# Nanobody mutations at an acidic site on a bacterial DUF600 family protein

This site on a bacterial DUF600 family protein posed a problem of charge and hydration. Aspartates and glutamates, which are costly to strip of water, surrounded an exposed strand edge and a few nonpolar side chains. All structures and outcomes described here were computed predictions, and none came from an assay.

Target sequence: MDMLELQEQFIGELLDAITEPWERIEVHYENFAWSDGSSEIYVANRFLGDEKIDVDLSVEALDALAALQEHPPQGQSEAWTWLTFTLYATGKYHFDYQYGVPPLVAREIAANR

Starting nanobody (VHH): QGQLVESGGGLVQPGGSLRLSCADAGSIFINYYMGWYRQAPGKERELVARISSDGSIEYADFVKGRFTISRDNAKSTLYLQMNSLKPEDTAMYYCAKKIFITRSFSITYWGQGTRVTVSA

In silico complex, binder last:
């Protein structure tokens, strides 16, 4: 599957899992690898009015995000290590890709020293 | 690290069988998946089969009943029984263990891999 197909798969899996009302969904997802392992950390929320409610991502949604890492955006040669995703009830959405040591895994490494 | 050790790979003829083993020397967590992944030259690593701590099993579509994943808790060993092998099954096979620290935080450990070659 290519990048667009994986993005659409992720959005589909995300929406299948959320039956409650929302105005905005935000996902922060990290996938950071080292020589013999990797970590995945996410924070996902739906927003309605002034409410911010945690969302549990399905295995299928997480698999799509992990697969997306192997299809870097056009013009990029390095794999991203974390991303943010925003979806509005209007149907508008965007992915923002980031590089380097992700902020959440960095906190977990520091806390476990 | 170095907690997963694969064995059982080798050279077989088409239609043959192999049994891969993965010794897990690490700690056992309540919530985890263990699985087999493969990577052929020039291709991306792909899931072959996955078993969760509750016994749920998932196979990739290409397996089509030819492979069976199982786990022996007493020996802390994961197995992949591969039957009816085809040349397209030629790849490095990796054992992986994914543990869930929380629902939103997981860590995956990989073995070094064992080579499977199915010669035409």
């Amino acid at each position: 599957m290519d990048m667009l197909e994986l993005q659409e798969q992720f959005i589909g899996e995300l929406l299948d899992a959320i039956t409650e009302p929302w105005e905005r969904i935000e996902v922060h997802y990290e996938n950071f690898a080292w020589s013999d392992g990797s970590s995945e950390i996410y924070v996902a929320n739906r927003f309605l009015g002034d409410e911010k409610i945690d969302v549990d991502l399905s295995v299928e949604a997480l698999d799509a995000l992990a697969a997306l890492q192997e299809h870097p955006p056009q013009g990029q040669s390095e794999a991203w290590t974390w991303l943010t995703f925003t979806l509005y009830a209007t149907g508008k959405y965007h992915f923002d890709y980031q590089y380097g040591v992700p902020p959440l895994v960095a906190r977990e490494i520091a806390a476990n020293r | 690290q170095g907690q997963l050790v694969e064995s059982g790979g080798g050279l077989v003829q088409p239609g043959g069988s192999l049994r891969l083993s993965c010794a897990d020397a690490g700690s056992i967590f309540i919530n985890y998946y263990m699985g087999w992944y493969r990577q052929a030259p020039g291709k991306e690593r792909e899931l072959v089969a996955r078993i969760s701590s509750d016994g749920s099993i998932e196979y990739a579509d290409f397996v089509k009943g030819r492979f069976t994943i199982s786990r022996d808790n007493a020996k802390s060993t994961l197995y992949l029984q591969m039957n009816s092998l085809k040349p397209e099954d030629t790849a490095m096979y990796y054992c992986a263990k994914k543990i869930f620290i929380t629902r939103s935080f997981s860590i995956t450990y990989w073995g070094q891999g064992t080579r499977v070659t199915v010669s035409a």

Numbering is sequential along each chain rather than by an antibody scheme, and residues belong to the binder unless marked as the target's. At the start, CDR3 paired with the target strand through backbone hydrogen bonds from S104, S106 and T108 to target Y42, E40 and S38, respectively. R50, K98 and R103 formed salt bridges with target D63, E40 and D56. Each variant was built on, and compared with, the best design so far, called the reference.

1. S104L/S106N/T108H, in CDR3, ranked worse than the starting design. All three positions had paired with the target strand, and the variant had no reliable binding pose. Larger side chains may have hindered the pairing, but no single mutation could be blamed.

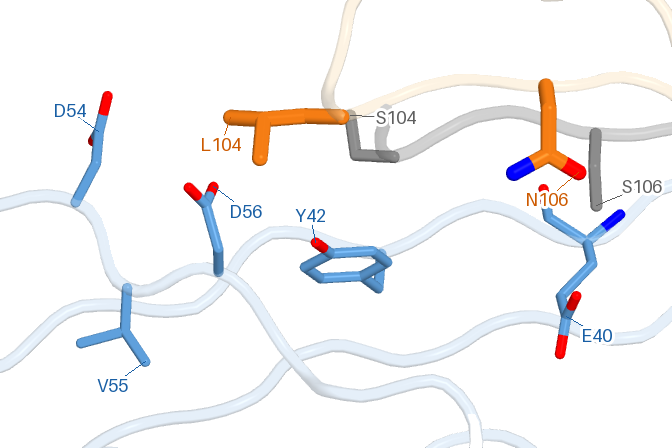
S104L and S106N near target E40, Y42 and D56, with old side chains in gray, new ones in orange and target residues in blue. Only one of the repeated predictions is pictured each time, with dashes for its possible hydrogen bonds; the text goes by what most predictions agree on, which may be fewer bonds.

2. F105I/S106Y/I107V, also in CDR3, was inferior by the score. F105 had rested against target I41 and E108, and I107 against target W34. With both reduced in size and a ring added between them, the nanobody could not be placed with confidence.

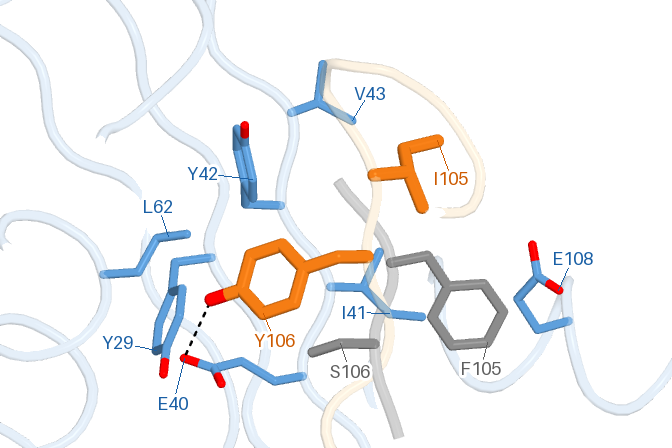
F105I and S106Y with target residues including E40, I41, Y42 and E108.

3. S106K alone ranked worse. Serine had bonded to the backbone of target E40, and although lysine offered that residue an opposite charge, no dependable pose emerged. The long side chain may have lacked room.

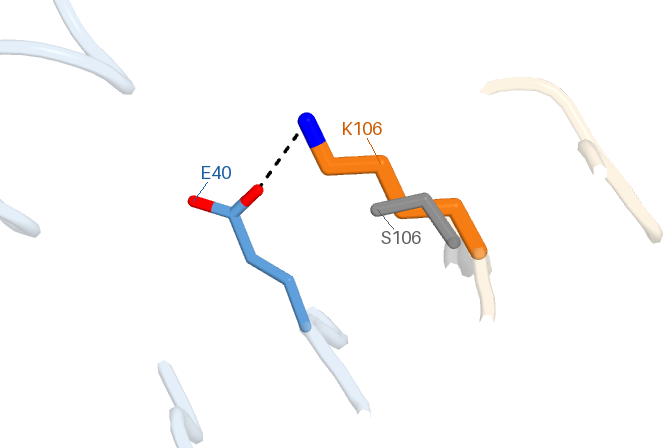
S106K beside target E40.

4. S53N/K98R/S106A ranked better and became the reference. In CDR3, R98 bridged target E40 and D63, whereas lysine had reached only E40, plausibly because the broad guanidinium group can span neighbouring carboxylates. A106 kept the backbone bond to target E40, and CDR2 position 53 made no lasting contact before or after. Elsewhere, F100 gained packing against target L62, while E58 came near the like-charged target E60. The individual contributions were not separated.

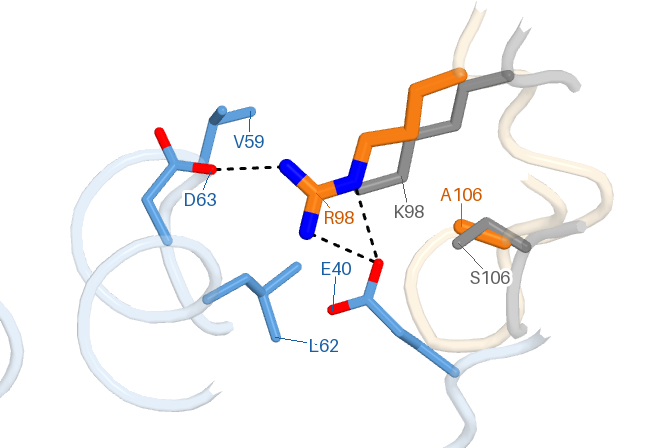
K98R and S106A with target E40, V59, L62 and D63.

5. Y33T/R103P/I107K ranked far worse. Y33 in CDR1 had leaned on target V59, while I107 had only grazed target S38 and S39. R103 in CDR3 had made a backbone hydrogen bond to target Y42 and salt bridges with target D54 and D56. The variant's pose was too uncertain to show which change mattered.

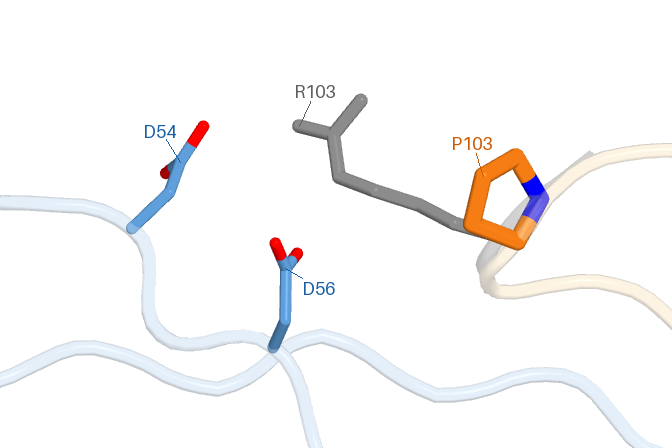
R103P near target D54 and D56.

6. Y33T by itself was inferior to the reference by the score. The shorter threonine lost the contact with target V59. F100 also left target L62, and E58 moved away from target E60, suggesting a shift that extended beyond the mutated residue.

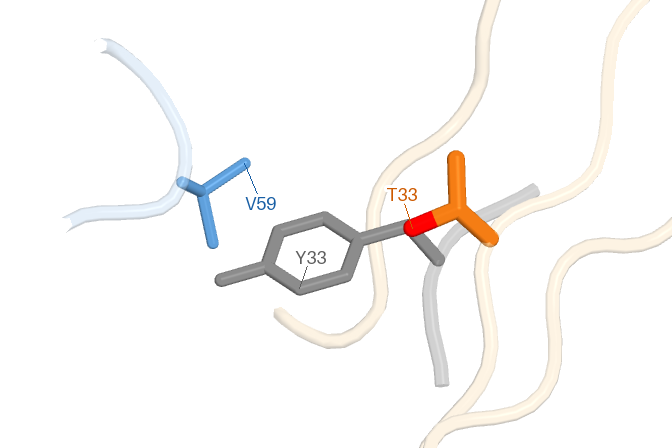
Y33T beside target V59.

7. R103P by itself ranked worse. Proline merely brushed target Y42, giving up the hydrogen bond and the salt bridges to target D54 and D56. Its lack of both a charge and a backbone NH probably accounted for the decline.

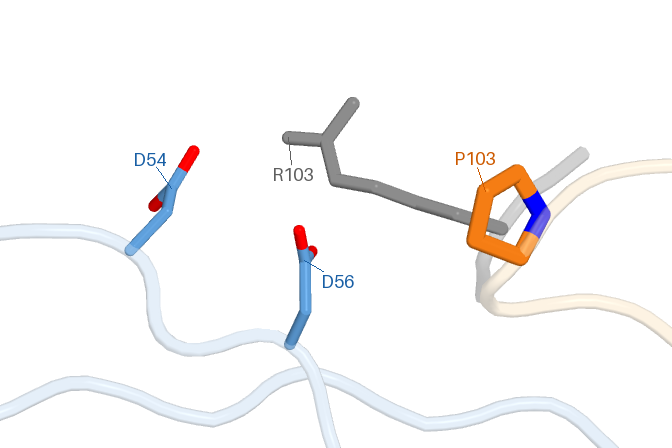
R103P with target D54 and D56.

8. R50L/F105L/Y109R proved far inferior by the score. It removed the CDR2 charge paired with target D63 and the CDR3 ring lying against target I41 and E108. Y109, also in CDR3, had made only a glancing contact with target D36. No trustworthy pose remained from which to read new contacts.

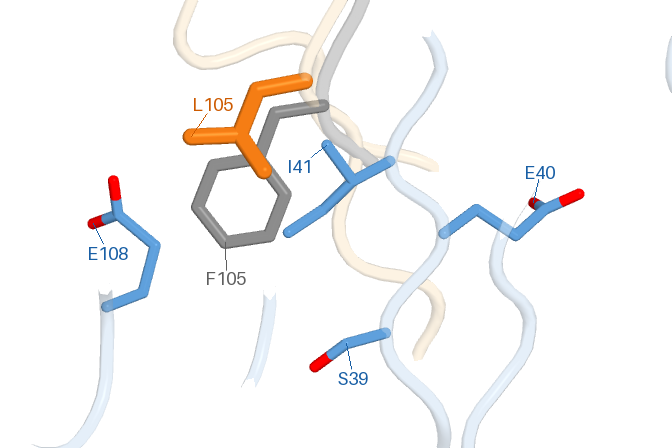
F105L with target S39, E40, I41 and E108.

9. With F100R/S104T/I107L, all in CDR3, the design ranked far worse. F100 had covered target V59 and L62, S104 had bonded to and packed against target Y42, and I107 had been marginal. Placing a charge on the nonpolar patch was one possible cause, though the variant had no reliable pose to confirm it.

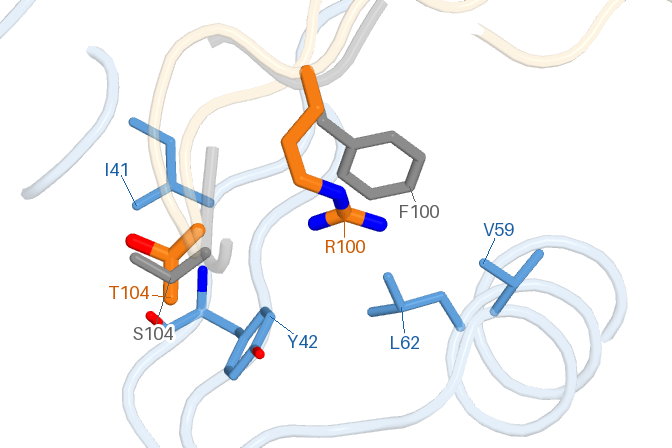
S104T and F100R laid onto the earlier design's pose, near target I41, Y42, V59 and L62.

10. The single CDR2 mutation R50V ranked far worse. Valine could not replace the salt bridge to target D63, and the binding mode became uncertain. This suggested that a long, positive side chain here helped anchor the nanobody on the acidic helix.

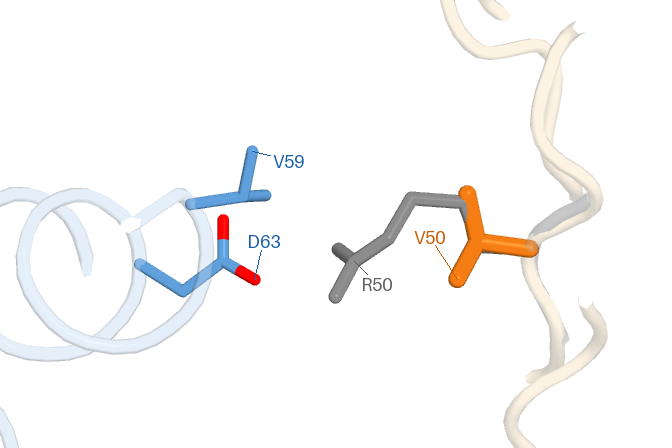
R50V overlaid on the earlier design's pose, with target V59 and D63.

11. R98V/F100V/T108W, in CDR3, was far inferior by the score. The valines removed the charge shared by target E40 and D63 and the ring over target V59 and L62. Tryptophan added bulk where T108 had paired with target S38. Any of these could explain why no convincing pose was found.

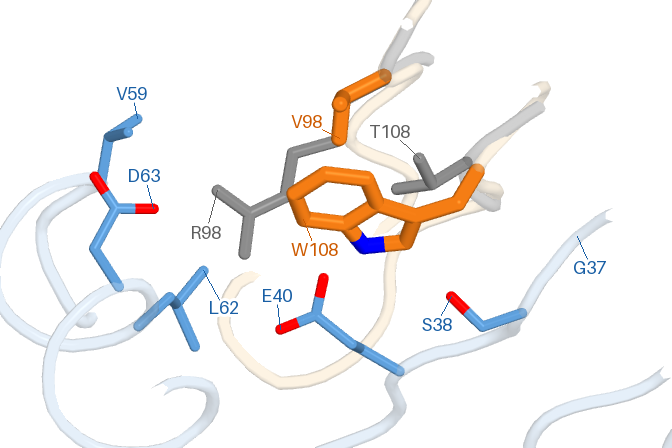
T108W and R98V placed on the earlier design's pose, near target S38, E40 and D63.

12. A106Y ranked far worse. Alanine had held its backbone against target E40, whereas the tyrosine variant could not be positioned reliably. Together with the earlier asparagine, tyrosine and lysine variants, this implied that position 106 had room only for a small side chain.

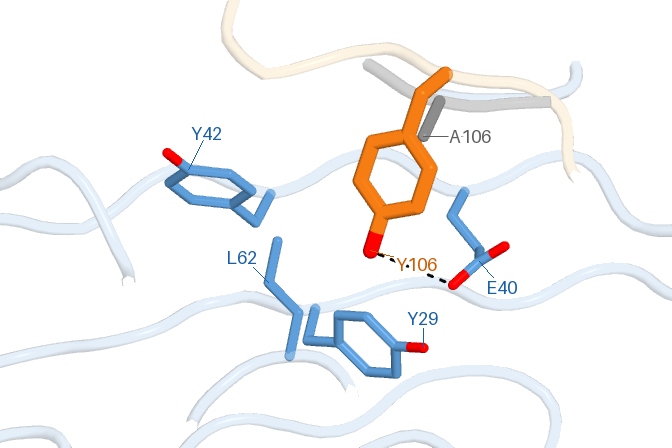
A106Y among target Y29, E40, Y42 and L62.

13. R98N left the design far inferior by the score. Short, neutral asparagine could not reproduce the salt bridges to target E40 and D63, and the pose was unresolved. Polarity alone apparently did not substitute for charge and reach.

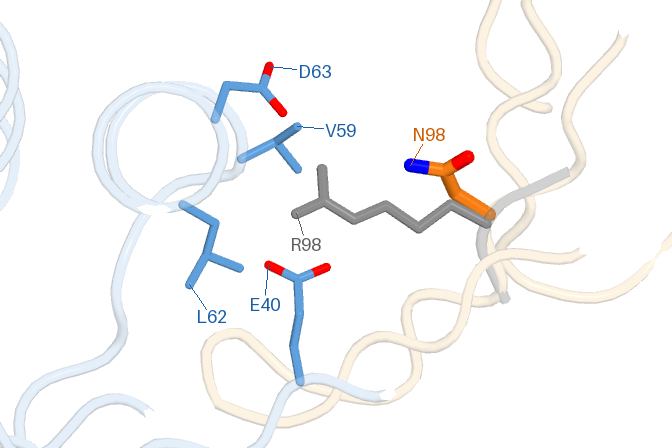
R98N superimposed on the earlier design's pose, with target E40, V59, L62 and D63.

14. Y33F/S104G/F105D ranked far worse. Y33 lost its hydroxyl beside target V59, glycine probably loosened the backbone opposite target Y42, and aspartate replaced the ring that had met target I41 and E108. An added acid seemed poorly suited to this surface, but with no dependable pose the cause stayed open.

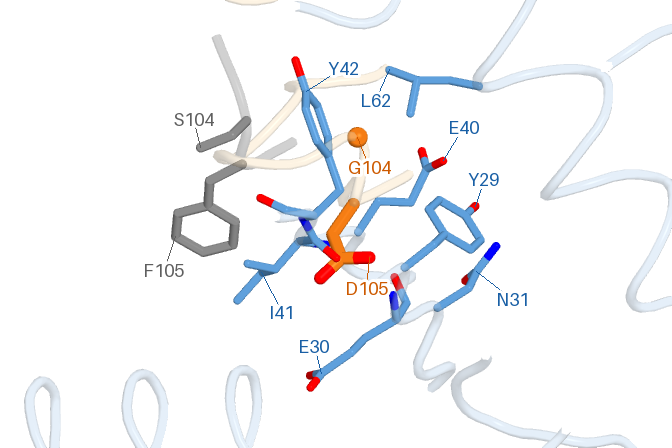
F105D and S104G with target residues including E30, E40, I41 and Y42.

15. F29A/E58Y/I107K was superior by the score and became the reference. In CDR2, E58Y removed a negative charge near target E60 and left a tyrosine lightly touching target Q9. K107 skimmed target S38 and S39 as isoleucine had, and CDR1 position 29 had no stable contact in either form. Framework E44 gained packing against target H71. A better overall charge match was a plausible explanation, although no mutation was tested alone.

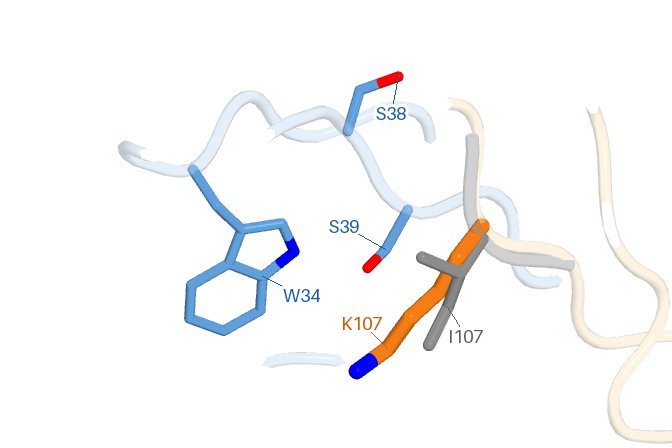
I107K near target W34, S38 and S39.

16. Y33T, made on this new reference, ranked far better and was kept. Threonine now packed against target V59, as tyrosine had, whereas in variant 6 it had lost that contact. The retained contact did not explain the size of the gain. The reversal showed that the effect depended on the F29A/E58Y/I107K background, perhaps through a change in how the nanobody sat on the helix.

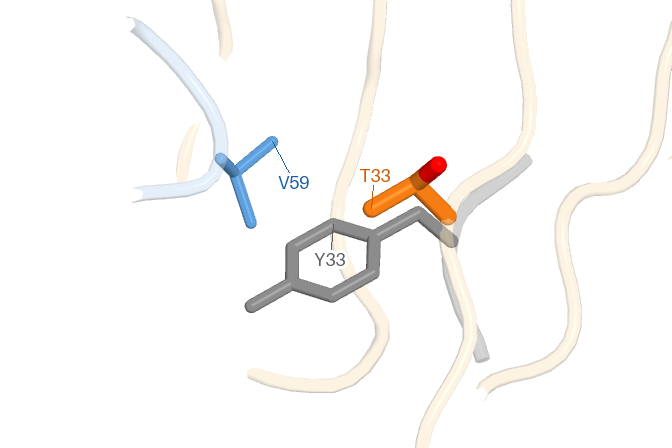
Y33T next to target V59.

The best design overall carried F29A/Y33T/S53N/E58Y/K98R/S106A/I107K. It ranked far better than the start, and its interface was predicted with confidence.

Final sequence: QGQLVESGGGLVQPGGSLRLSCADAGSIAINYTMGWYRQAPGKERELVARISNDGSIYYADFVKGRFTISRDNAKSTLYLQMNSLKPEDTAMYYCAKRIFITRSFAKTYWGQGTRVTVSA

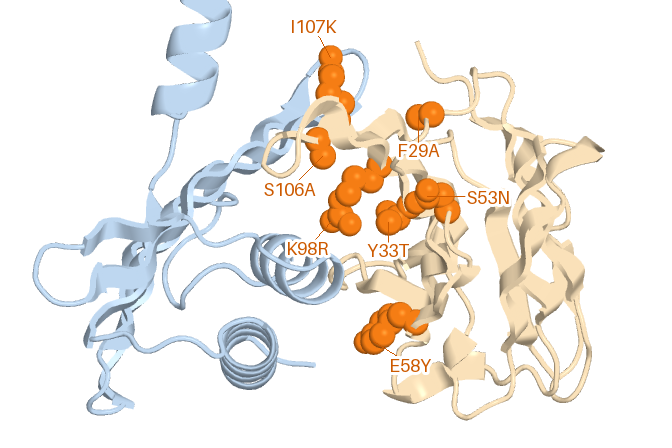
The whole final complex, with the target in pale blue, the binder in pale orange and side chains that differ from the start as orange spheres.

Against this target, the predictions favored arginines facing the acidic groups: R50 at target E60 and D63, R98 at target E40 and D63, and R103 at target D56. They also favored a CDR3 backbone paired with the target strand through positions 104, 106 and 108, with a small residue such as alanine or serine at 106. Nonpolar packing came from F100 on target V59 and L62 and from F105 on target I41, although these rings were only ever replaced alongside other mutations. T33 suited target V59 only in the later background. The framework contributed too, with E44 against target E70 and H71, R45 bridging target E70, and L47 against target D63.

The predictions disfavored the neutral replacements tried at 50, 98 and 103, and long or bulky side chains at 106. Less directly, they argued against losing the CDR3 phenylalanines or placing acids near the target's own, as at 58 and 105.